Researcher: The surface covered on this target, a restriction endonuclease from Nostocales, combines helices with an exposed strand edge and nearby loops. The binder is a 91-residue minibinder.

Target: MWEIEGGRREVPIIDHESYLLVGIADLITDEEVIEVKNIKNWKHAVGQVFAYWYYFSEYPNSVNKQLIPRIHLFGGNGFDDYKIQPCESLMKTVFYPHTDAIRVTYAEDDDFFIEDDE

Starting binder: MARDVLESFYYYRLISERYIRRAGYSEEEARRRAGRSIVAMLREQRRRGSLADLGIDGEEVLEFYASPEITRAGLRRLARRAARRARRRRR

Modelled complex:
């Protein structure tokens, strides 16, 4: 956690107008809002990362950069990486009116945060 | 594609409700607050025209996600209507 490059883990996402909690982002860095998800649940990640990106990007002062929404998928059984393309397509569709800058990454192992636990 | 978009928000609502309950709110409050946050996002999507492009009726989807309870059957109905509208718009 403390070793994530410029990032914060488990970031509470608040609607700044109502002060309602809308979720907890897995990771926010200087460049990205990241949801880390098992590839079996990739559609869950799209809704989550959009909501977190949307509310985080709505911050009223101009010092907040428009971050790149990213989904990191893990798991699968060797051929499940074909979900990357459908996930990218859905992200593009959901983010279309707002931004073209989206990212999907994949690793077979659940090791995105491993440095913190090892 | 409309169905997948609707499913993404449906899953998010369920996840958001869990986080709000963990923060100490009742199930009823969690449903209300999660619904309000999704409705706000969908109003912006509607304002930008992206829902109409997918065949999703803005009033129907806002009413659905504002409801105290959302159901898979309701989601499927919305998705079917959206798909029909999208087919007609291709012409």
């Amino acid at each position: 956690m403390w070793e994530i490059e410029g990032g914060r883990r488990e970031v509470p996402i608040i609607d700044h107008e109502s002060y309602l909690l809308v979720g907890i982002a897995d990771l926010i860095t200087d460049e990205e809002v990241i949801e880390v998800k098992n590839i079996k649940n990739w559609k869950h990640a799209v809704g989550q990362v959009f909501a977190y990106w949307y509310y985080f990007s709505e911050y009223p002062n101009s010092v907040n950069k428009q971050l790149i929404p990213r989904i990191h998928l893990f798991g699968g059984n060797g051929f499940d990486d074909y979900k990357i393309q459908p996930c990218e397509s859905l992200m593009k569709t959901v983010f279309y009116p707002h931004t073209d800058a989206i990212r999907v990454t994949y690793a077979e192992d659940d090791d995105f945060f491993i440095e913190d636990d090892e | 594609m409309a169905r997948d978009v609707l499913e993404s928000f449906y899953y998010y609502r369920l996840i958001s409700e869990r986080y709000i309950r963990r923060a100490g709110y009742s199930e009823e409050e969690a449903r209300r607050r999660a619904g309000r946050s999704i409705v706000a996002m969908l109003r912006e999507q509607r304002r930008r025209g992206s829902l109409a492009d997918l065949g999703i009726d803005g009033e129907e989807v806002l009413e659905f996600y504002a409801s105290p309870e959302i159901t898979r059957a309701g989601l499927r109905r919305l998705a079917r209507r959206a798909a029909r509208r999208a087919r007609r718009r291709r012409r």

Modeller: The binder meets that surface mainly through its first two helices. All structures and binding outcomes here come from computation, not measurement.

Researcher: The first trial is Y11W. In helix 1, binder Y11 rests against target K43 and H44. Would one anticipate weaker binding than the start?

Modeller: Yes, far weaker binding is anticipated. The variant has no reliable placement on the target, perhaps because the larger indole does not fit. The start remains the current lead.

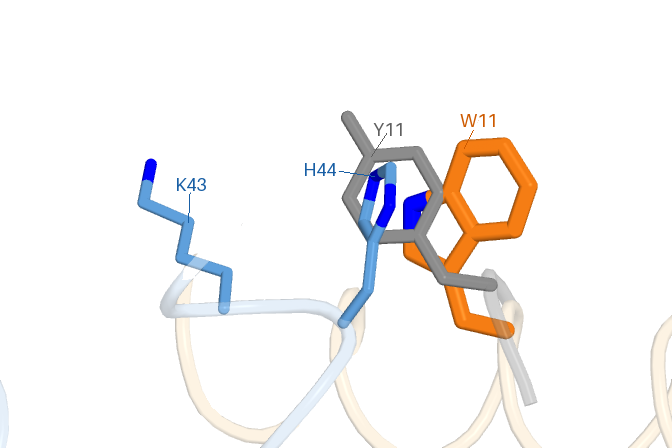
Y11W beside target K43 and H44, with the old side chain gray, the new one orange and target residues blue. These views use one predicted model apiece and draw its polar contacts as dashes; some don't hold up in repeat predictions, and the text doesn't count them.

Researcher: Binder D4 pairs with target K43 and touches L90. Binder Y12 and Q45 hydrogen-bond to the target backbone at V22 and V94, respectively. What would you expect from D4E/Y12F/Q45E?

Modeller: Expect much weaker binding. E4 loses the salt bridge, F12 still packs but lacks the bonding hydroxyl, and E45 bonds to target H98 instead. Any of these changes could be responsible.

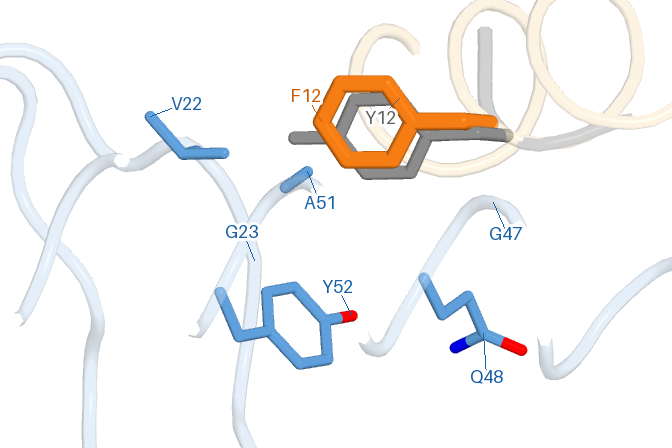
Y12F among target V22, G47, Q48, A51 and Y52.

Researcher: Binder I15 contacts target Q48, binder R33 contacts target L20, and R87 in helix 5 has no steady partner. Is I15Q/R33A/R87A bad news for binding?

Modeller: No, good news: predicted binding rises, making this the current lead. Q15 and A33 only graze those partners, A87 still has none, and binder Y25 gains contact with target L20. Glutamine may suit its polar surroundings, but no substitution can be credited alone.

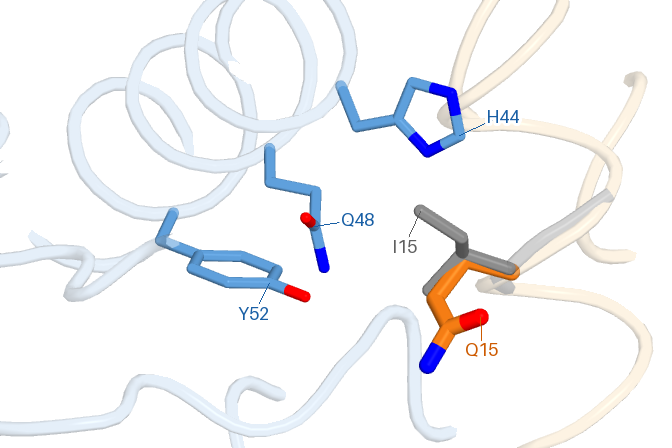
I15Q near target H44, Q48 and Y52.

Researcher: Binder Y12 and R48 bond to the backbone of target V22 and P97, respectively, while binder I20 brushes target L21. Tell me whether Y12Q/I20Y/R48L binds better or worse than the current lead.

Modeller: Worse, by prediction. Q12 keeps its bond but loses packing against target Q48, and L48 keeps its packing but loses its bond. Those losses may outweigh Y20's new bond to the backbone of target L21.

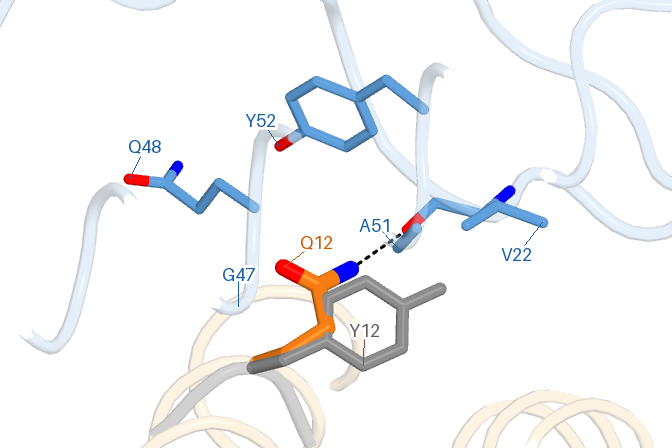
Y12Q among target V22, G47, Q48 and A51.

Researcher: In helix 2, binder Q45 bonds to the backbone of target V94. Does Q45R reduce affinity?

Modeller: Yes, predicted affinity falls sharply. Arginine bonds to the backbone of target T93, V94 and Y96, but binder R48 loses its bond to target P97, and binder S50 and Y11 lose some packing. The longer side chain may shift how the binder sits.

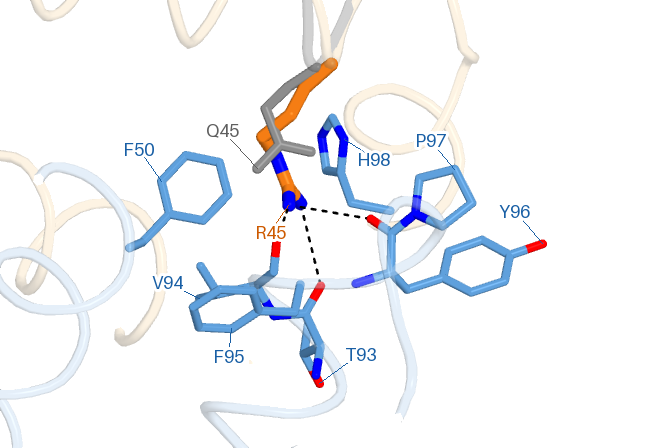
Q45R beside target T93, V94, Y96 and P97.

Researcher: Binder R36, also in helix 2, only skims target L20 and Y55. Is R36E a gain-of-affinity substitution?

Modeller: No, it reduces predicted affinity. E36 still skims target Y55. The charge reversal may matter, but such faint contacts do not explain the result.

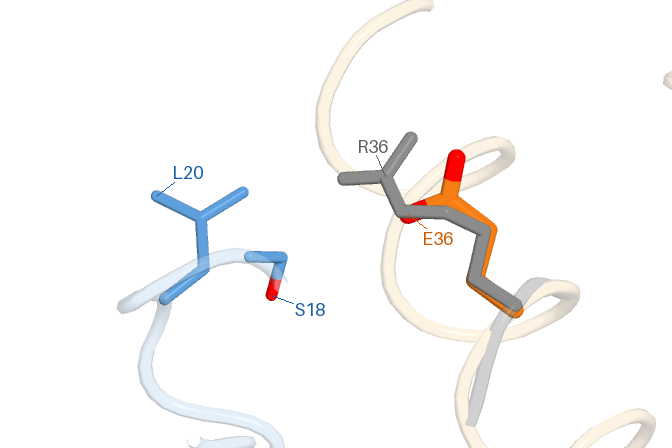
R36E near target S18 and L20.

Researcher: Binder F9 lies against target F50, binder Y12 bonds to target V22, and binder Q15 grazes target Q48. Would one anticipate F9K/Y12A/Q15E binding less well than the current lead?

Modeller: Yes, much weaker binding is anticipated, with no dependable bound arrangement. Removing two aromatic rings while adding charges plausibly undermines helix 1's packing, though the effects cannot be separated.

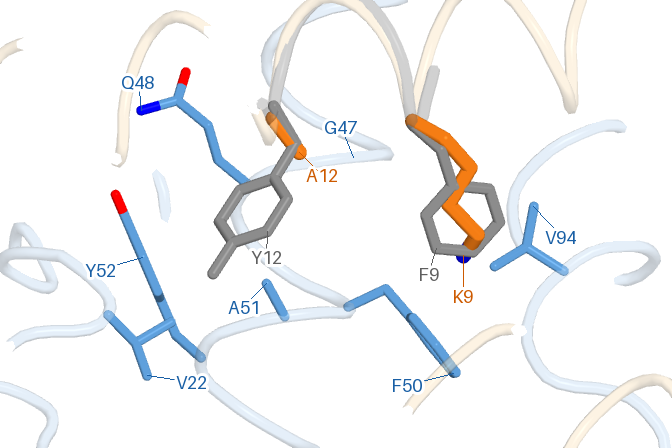
Y12A and F9K near target V22, G47, F50, A51 and V94.

Researcher: What would you expect from Q45A, which trims the binder side chain that bonds to target V94?

Modeller: Expect weaker binding, likely. Alanine makes no lasting target contact. Since arginine also fares poorly, this site seems to favor a hydrogen-bond donor of glutamine's length.

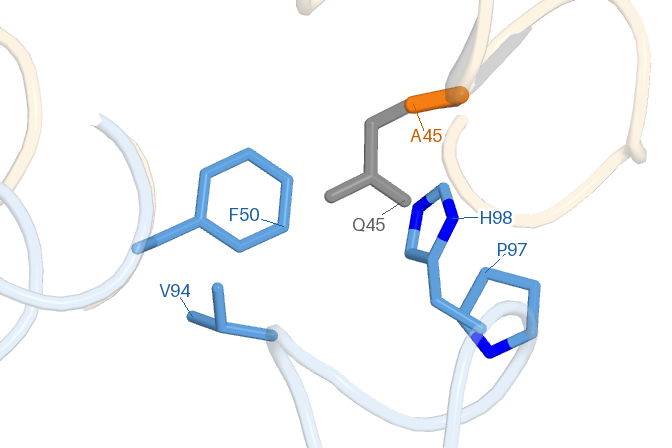
Q45A near target F50, V94, P97 and H98.

Researcher: Binder S37 in helix 2 touches target V22 and Y55, and its backbone bonds to that tyrosine. Is S37L bad news for binding?

Modeller: No, predicted binding rises, and this becomes the current lead. Leucine keeps those contacts and also reaches target D15 and L20. Fuller packing in this largely nonpolar patch probably outweighs the loss of binder S16's bond to target V22.

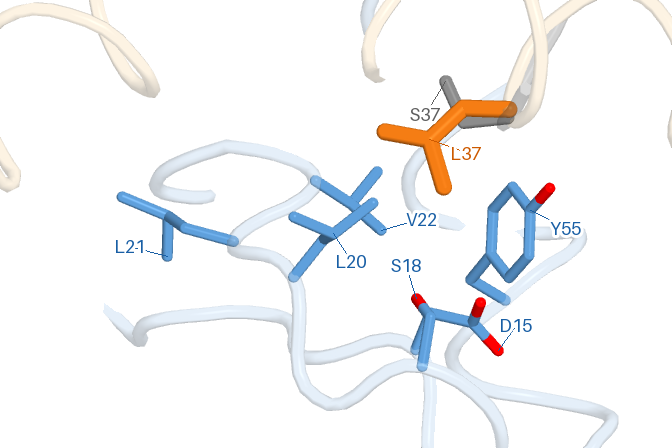
S37L among target D15, L20, V22 and Y55.

Researcher: Binder S8 in helix 1 sits against target V46. Tell me whether S8T leaves binding better or worse.

Modeller: Better, in the predictions, so S8T joins the current lead. Threonine bonds to the backbone of target K43 and G47 and nestles against V46, G47 and L90. Its extra methyl may fill space while orienting the hydroxyl.

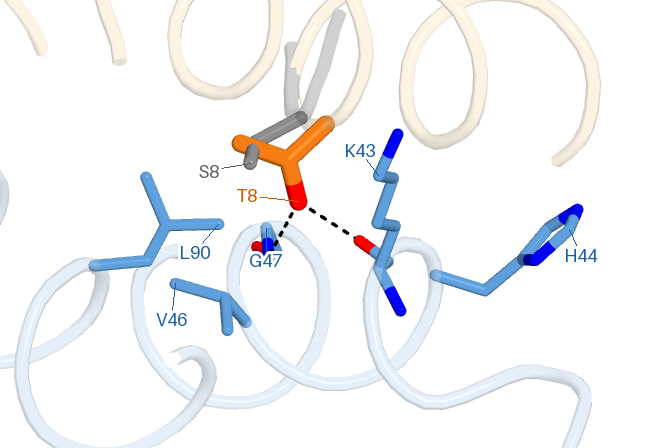
S8T among target K43, V46, G47 and L90.

Researcher: Binder M1 touches target S89 and L90; binder F9 touches target G47, F50 and V94; binder L37 touches target D15, V22 and Y55. Does M1I/F9H/L37V reduce affinity?

Modeller: Yes, computed affinity drops steeply. I1 disengages, H9 keeps only target F50, and V37 only target Y55. Binder T8 also loses its bonds to the target backbone. Thinner packing is a likely cause, with no single substitution isolated.

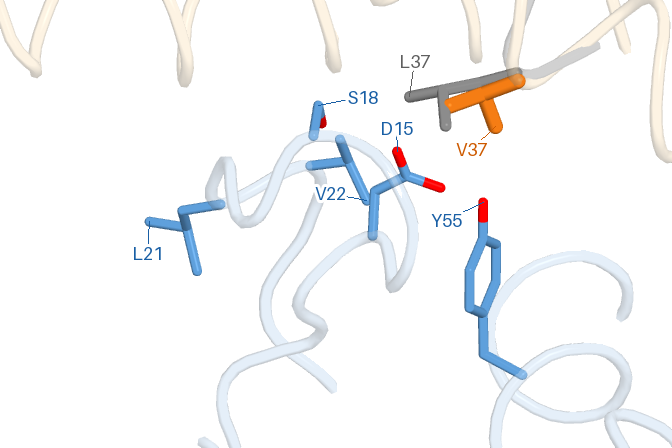
L37V near target D15, V22 and Y55.

Researcher: In the current lead, binder Q15 bonds to target Q48 and Y52, binder L37 covers target D15, V22 and Y55, and binder R48 bonds to target P97. Is Q15E/L37G/R48F a gain-of-affinity combination?

Modeller: No, it greatly reduces predicted affinity. E15 keeps its bonds, and F48 lies against target P97 and H98 without bonding. G37 hardly reaches the target, and binder T8 again loses its bonds. Glycine removes packing and can loosen a helix, so it is a suspect, though not tested alone.

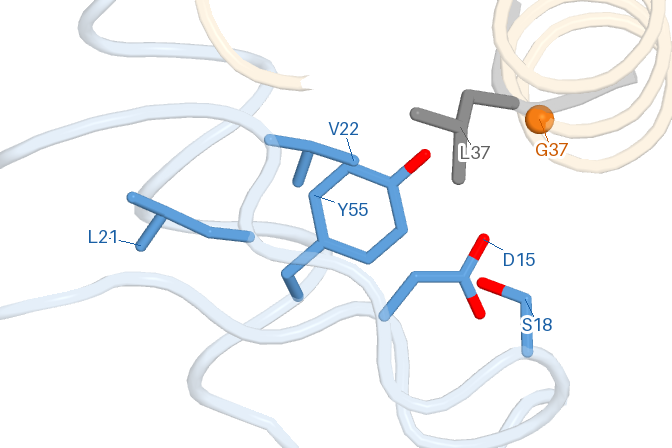
L37G near target D15, V22 and Y55.

Researcher: Binder E7 in helix 1 forms a salt bridge with target K43. Would one anticipate weaker binding from E7Q?

Modeller: No, comparable binding is anticipated. Glutamine hydrogen-bonds to the same lysine, suggesting that a neutral polar partner suffices here. The current lead keeps E7.

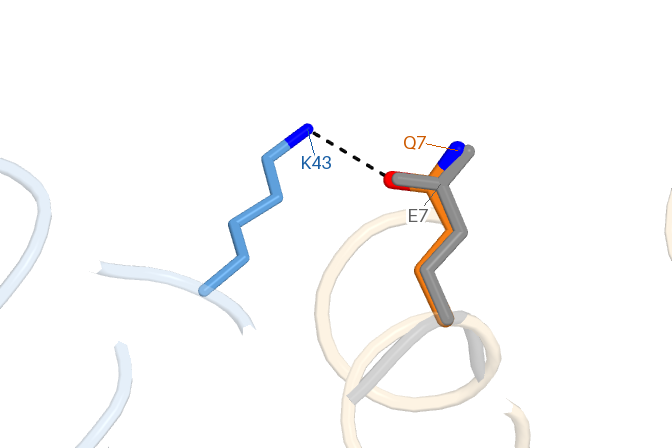
E7Q beside target K43.

Researcher: Binder R48 in helix 2 leans on target P97 and bonds to its backbone. What would you expect from R48S?

Modeller: Expect roughly unchanged binding, and R48 stays. Serine touches the proline without the bond, which therefore looks dispensable. Its loss is thus a doubtful explanation for the earlier setbacks.

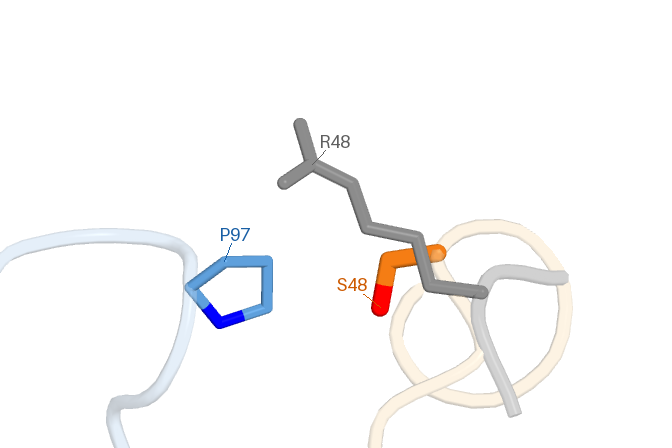
R48S beside target P97.

Researcher: Binder S50 in helix 3 rests on target Y96 and P97. Is S50A bad news for binding?

Modeller: No, the prediction is neutral, and S50 stays. Alanine only brushes those residues, so this edge contact probably contributes little.

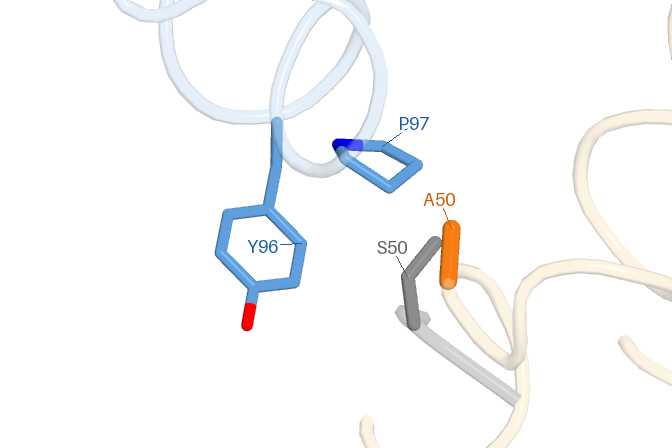
S50A beside target Y96 and P97.

Researcher: Binder D4, early in helix 1, forms a salt bridge with target K43 and touches L90. Tell me whether D4Y leaves binding better or worse.

Modeller: Far worse, as modelled, and the binder's position becomes uncertain. Tyrosine removes the charge and adds bulk, either of which could disrupt this end of the helix.

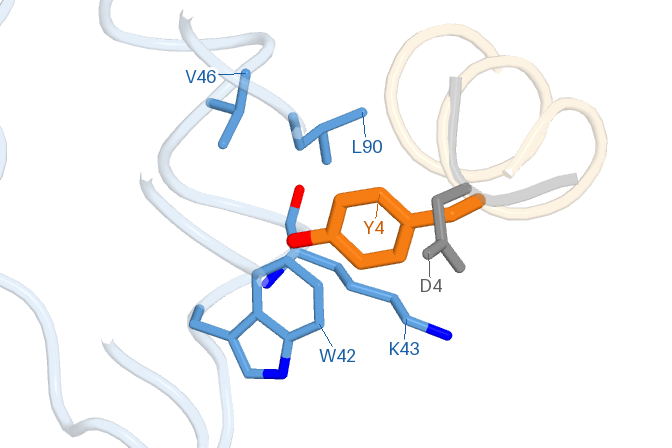
D4Y laid onto the earlier design's pose, near target W42, K43, V46 and L90.

Researcher: At the binder's N-terminus, M1 contacts target S89 and L90. Does M1Y reduce affinity?

Modeller: Yes, predicted affinity decreases. Tyrosine touches target S89 and T93 but leaves L90, and binder F9 loses contact with target V94. Flexible methionine may follow this surface better than a rigid ring.

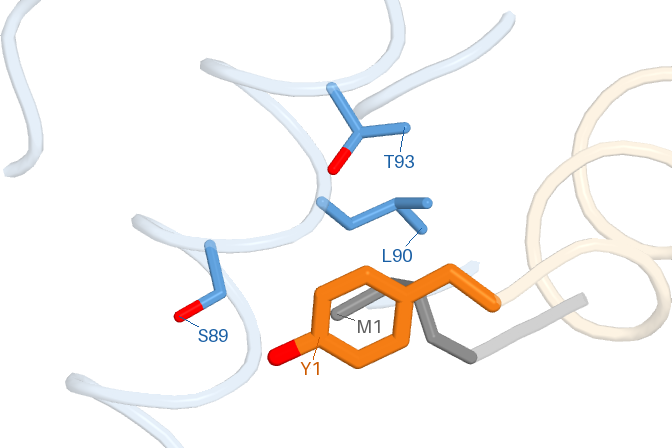
M1Y near target S89, L90 and T93.

Researcher: Which design is best overall?

Modeller: The one carrying S8T/I15Q/R33A/S37L/R87A, which is predicted to bind far better than the start, with a confidently modelled interface.

Final binder: MARDVLETFYYYRLQSERYIRRAGYSEEEARRAAGRLIVAMLREQRRRGSLADLGIDGEEVLEFYASPEITRAGLRRLARRAARRAARRRR

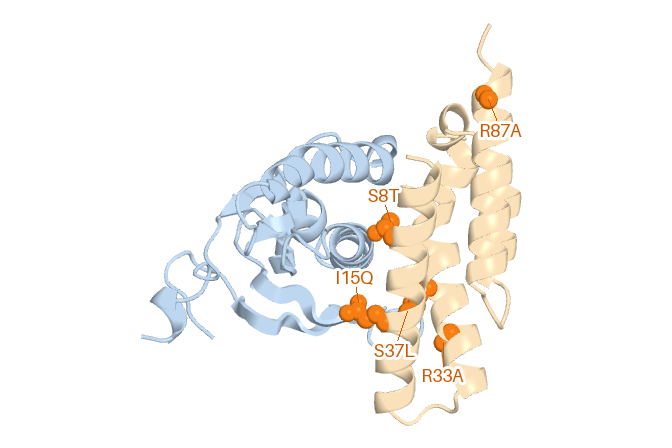
The final complex, with the target pale blue, the binder pale orange and side chains that differ from the start as orange spheres.

Researcher: What does this target want from a binder?

Modeller: The predictions favor close packing with well-placed polar groups along the first two helices. Single substitutions give the clearest support: threonine at binder position 8 against the target helix backbone, leucine at 37 over target V22 and Y55, and glutamine at 45 reaching target V94. They also favor keeping binder D4 opposite target K43, Y11 beside target H44, flexible M1 and, for unclear reasons, R36.

Combined substitutions suggest, less firmly, keeping aromatic F9 and Y12 in the binder, including the tyrosine hydroxyl, and polar Q15. Binder M41 covers target F50, A51, Y54 and Y55 but is never varied. Positions 7, 48 and 50 each tolerate the single substitution tried.

The predictions disfavor larger aromatics at binder positions 1, 4 and 11, glutamate at 36, arginine or alanine at 45, and probably side chains smaller than leucine at 37. Extra hydrogen bonds alone are not enough, as Q45R shows: the side chain apparently must also fit the space.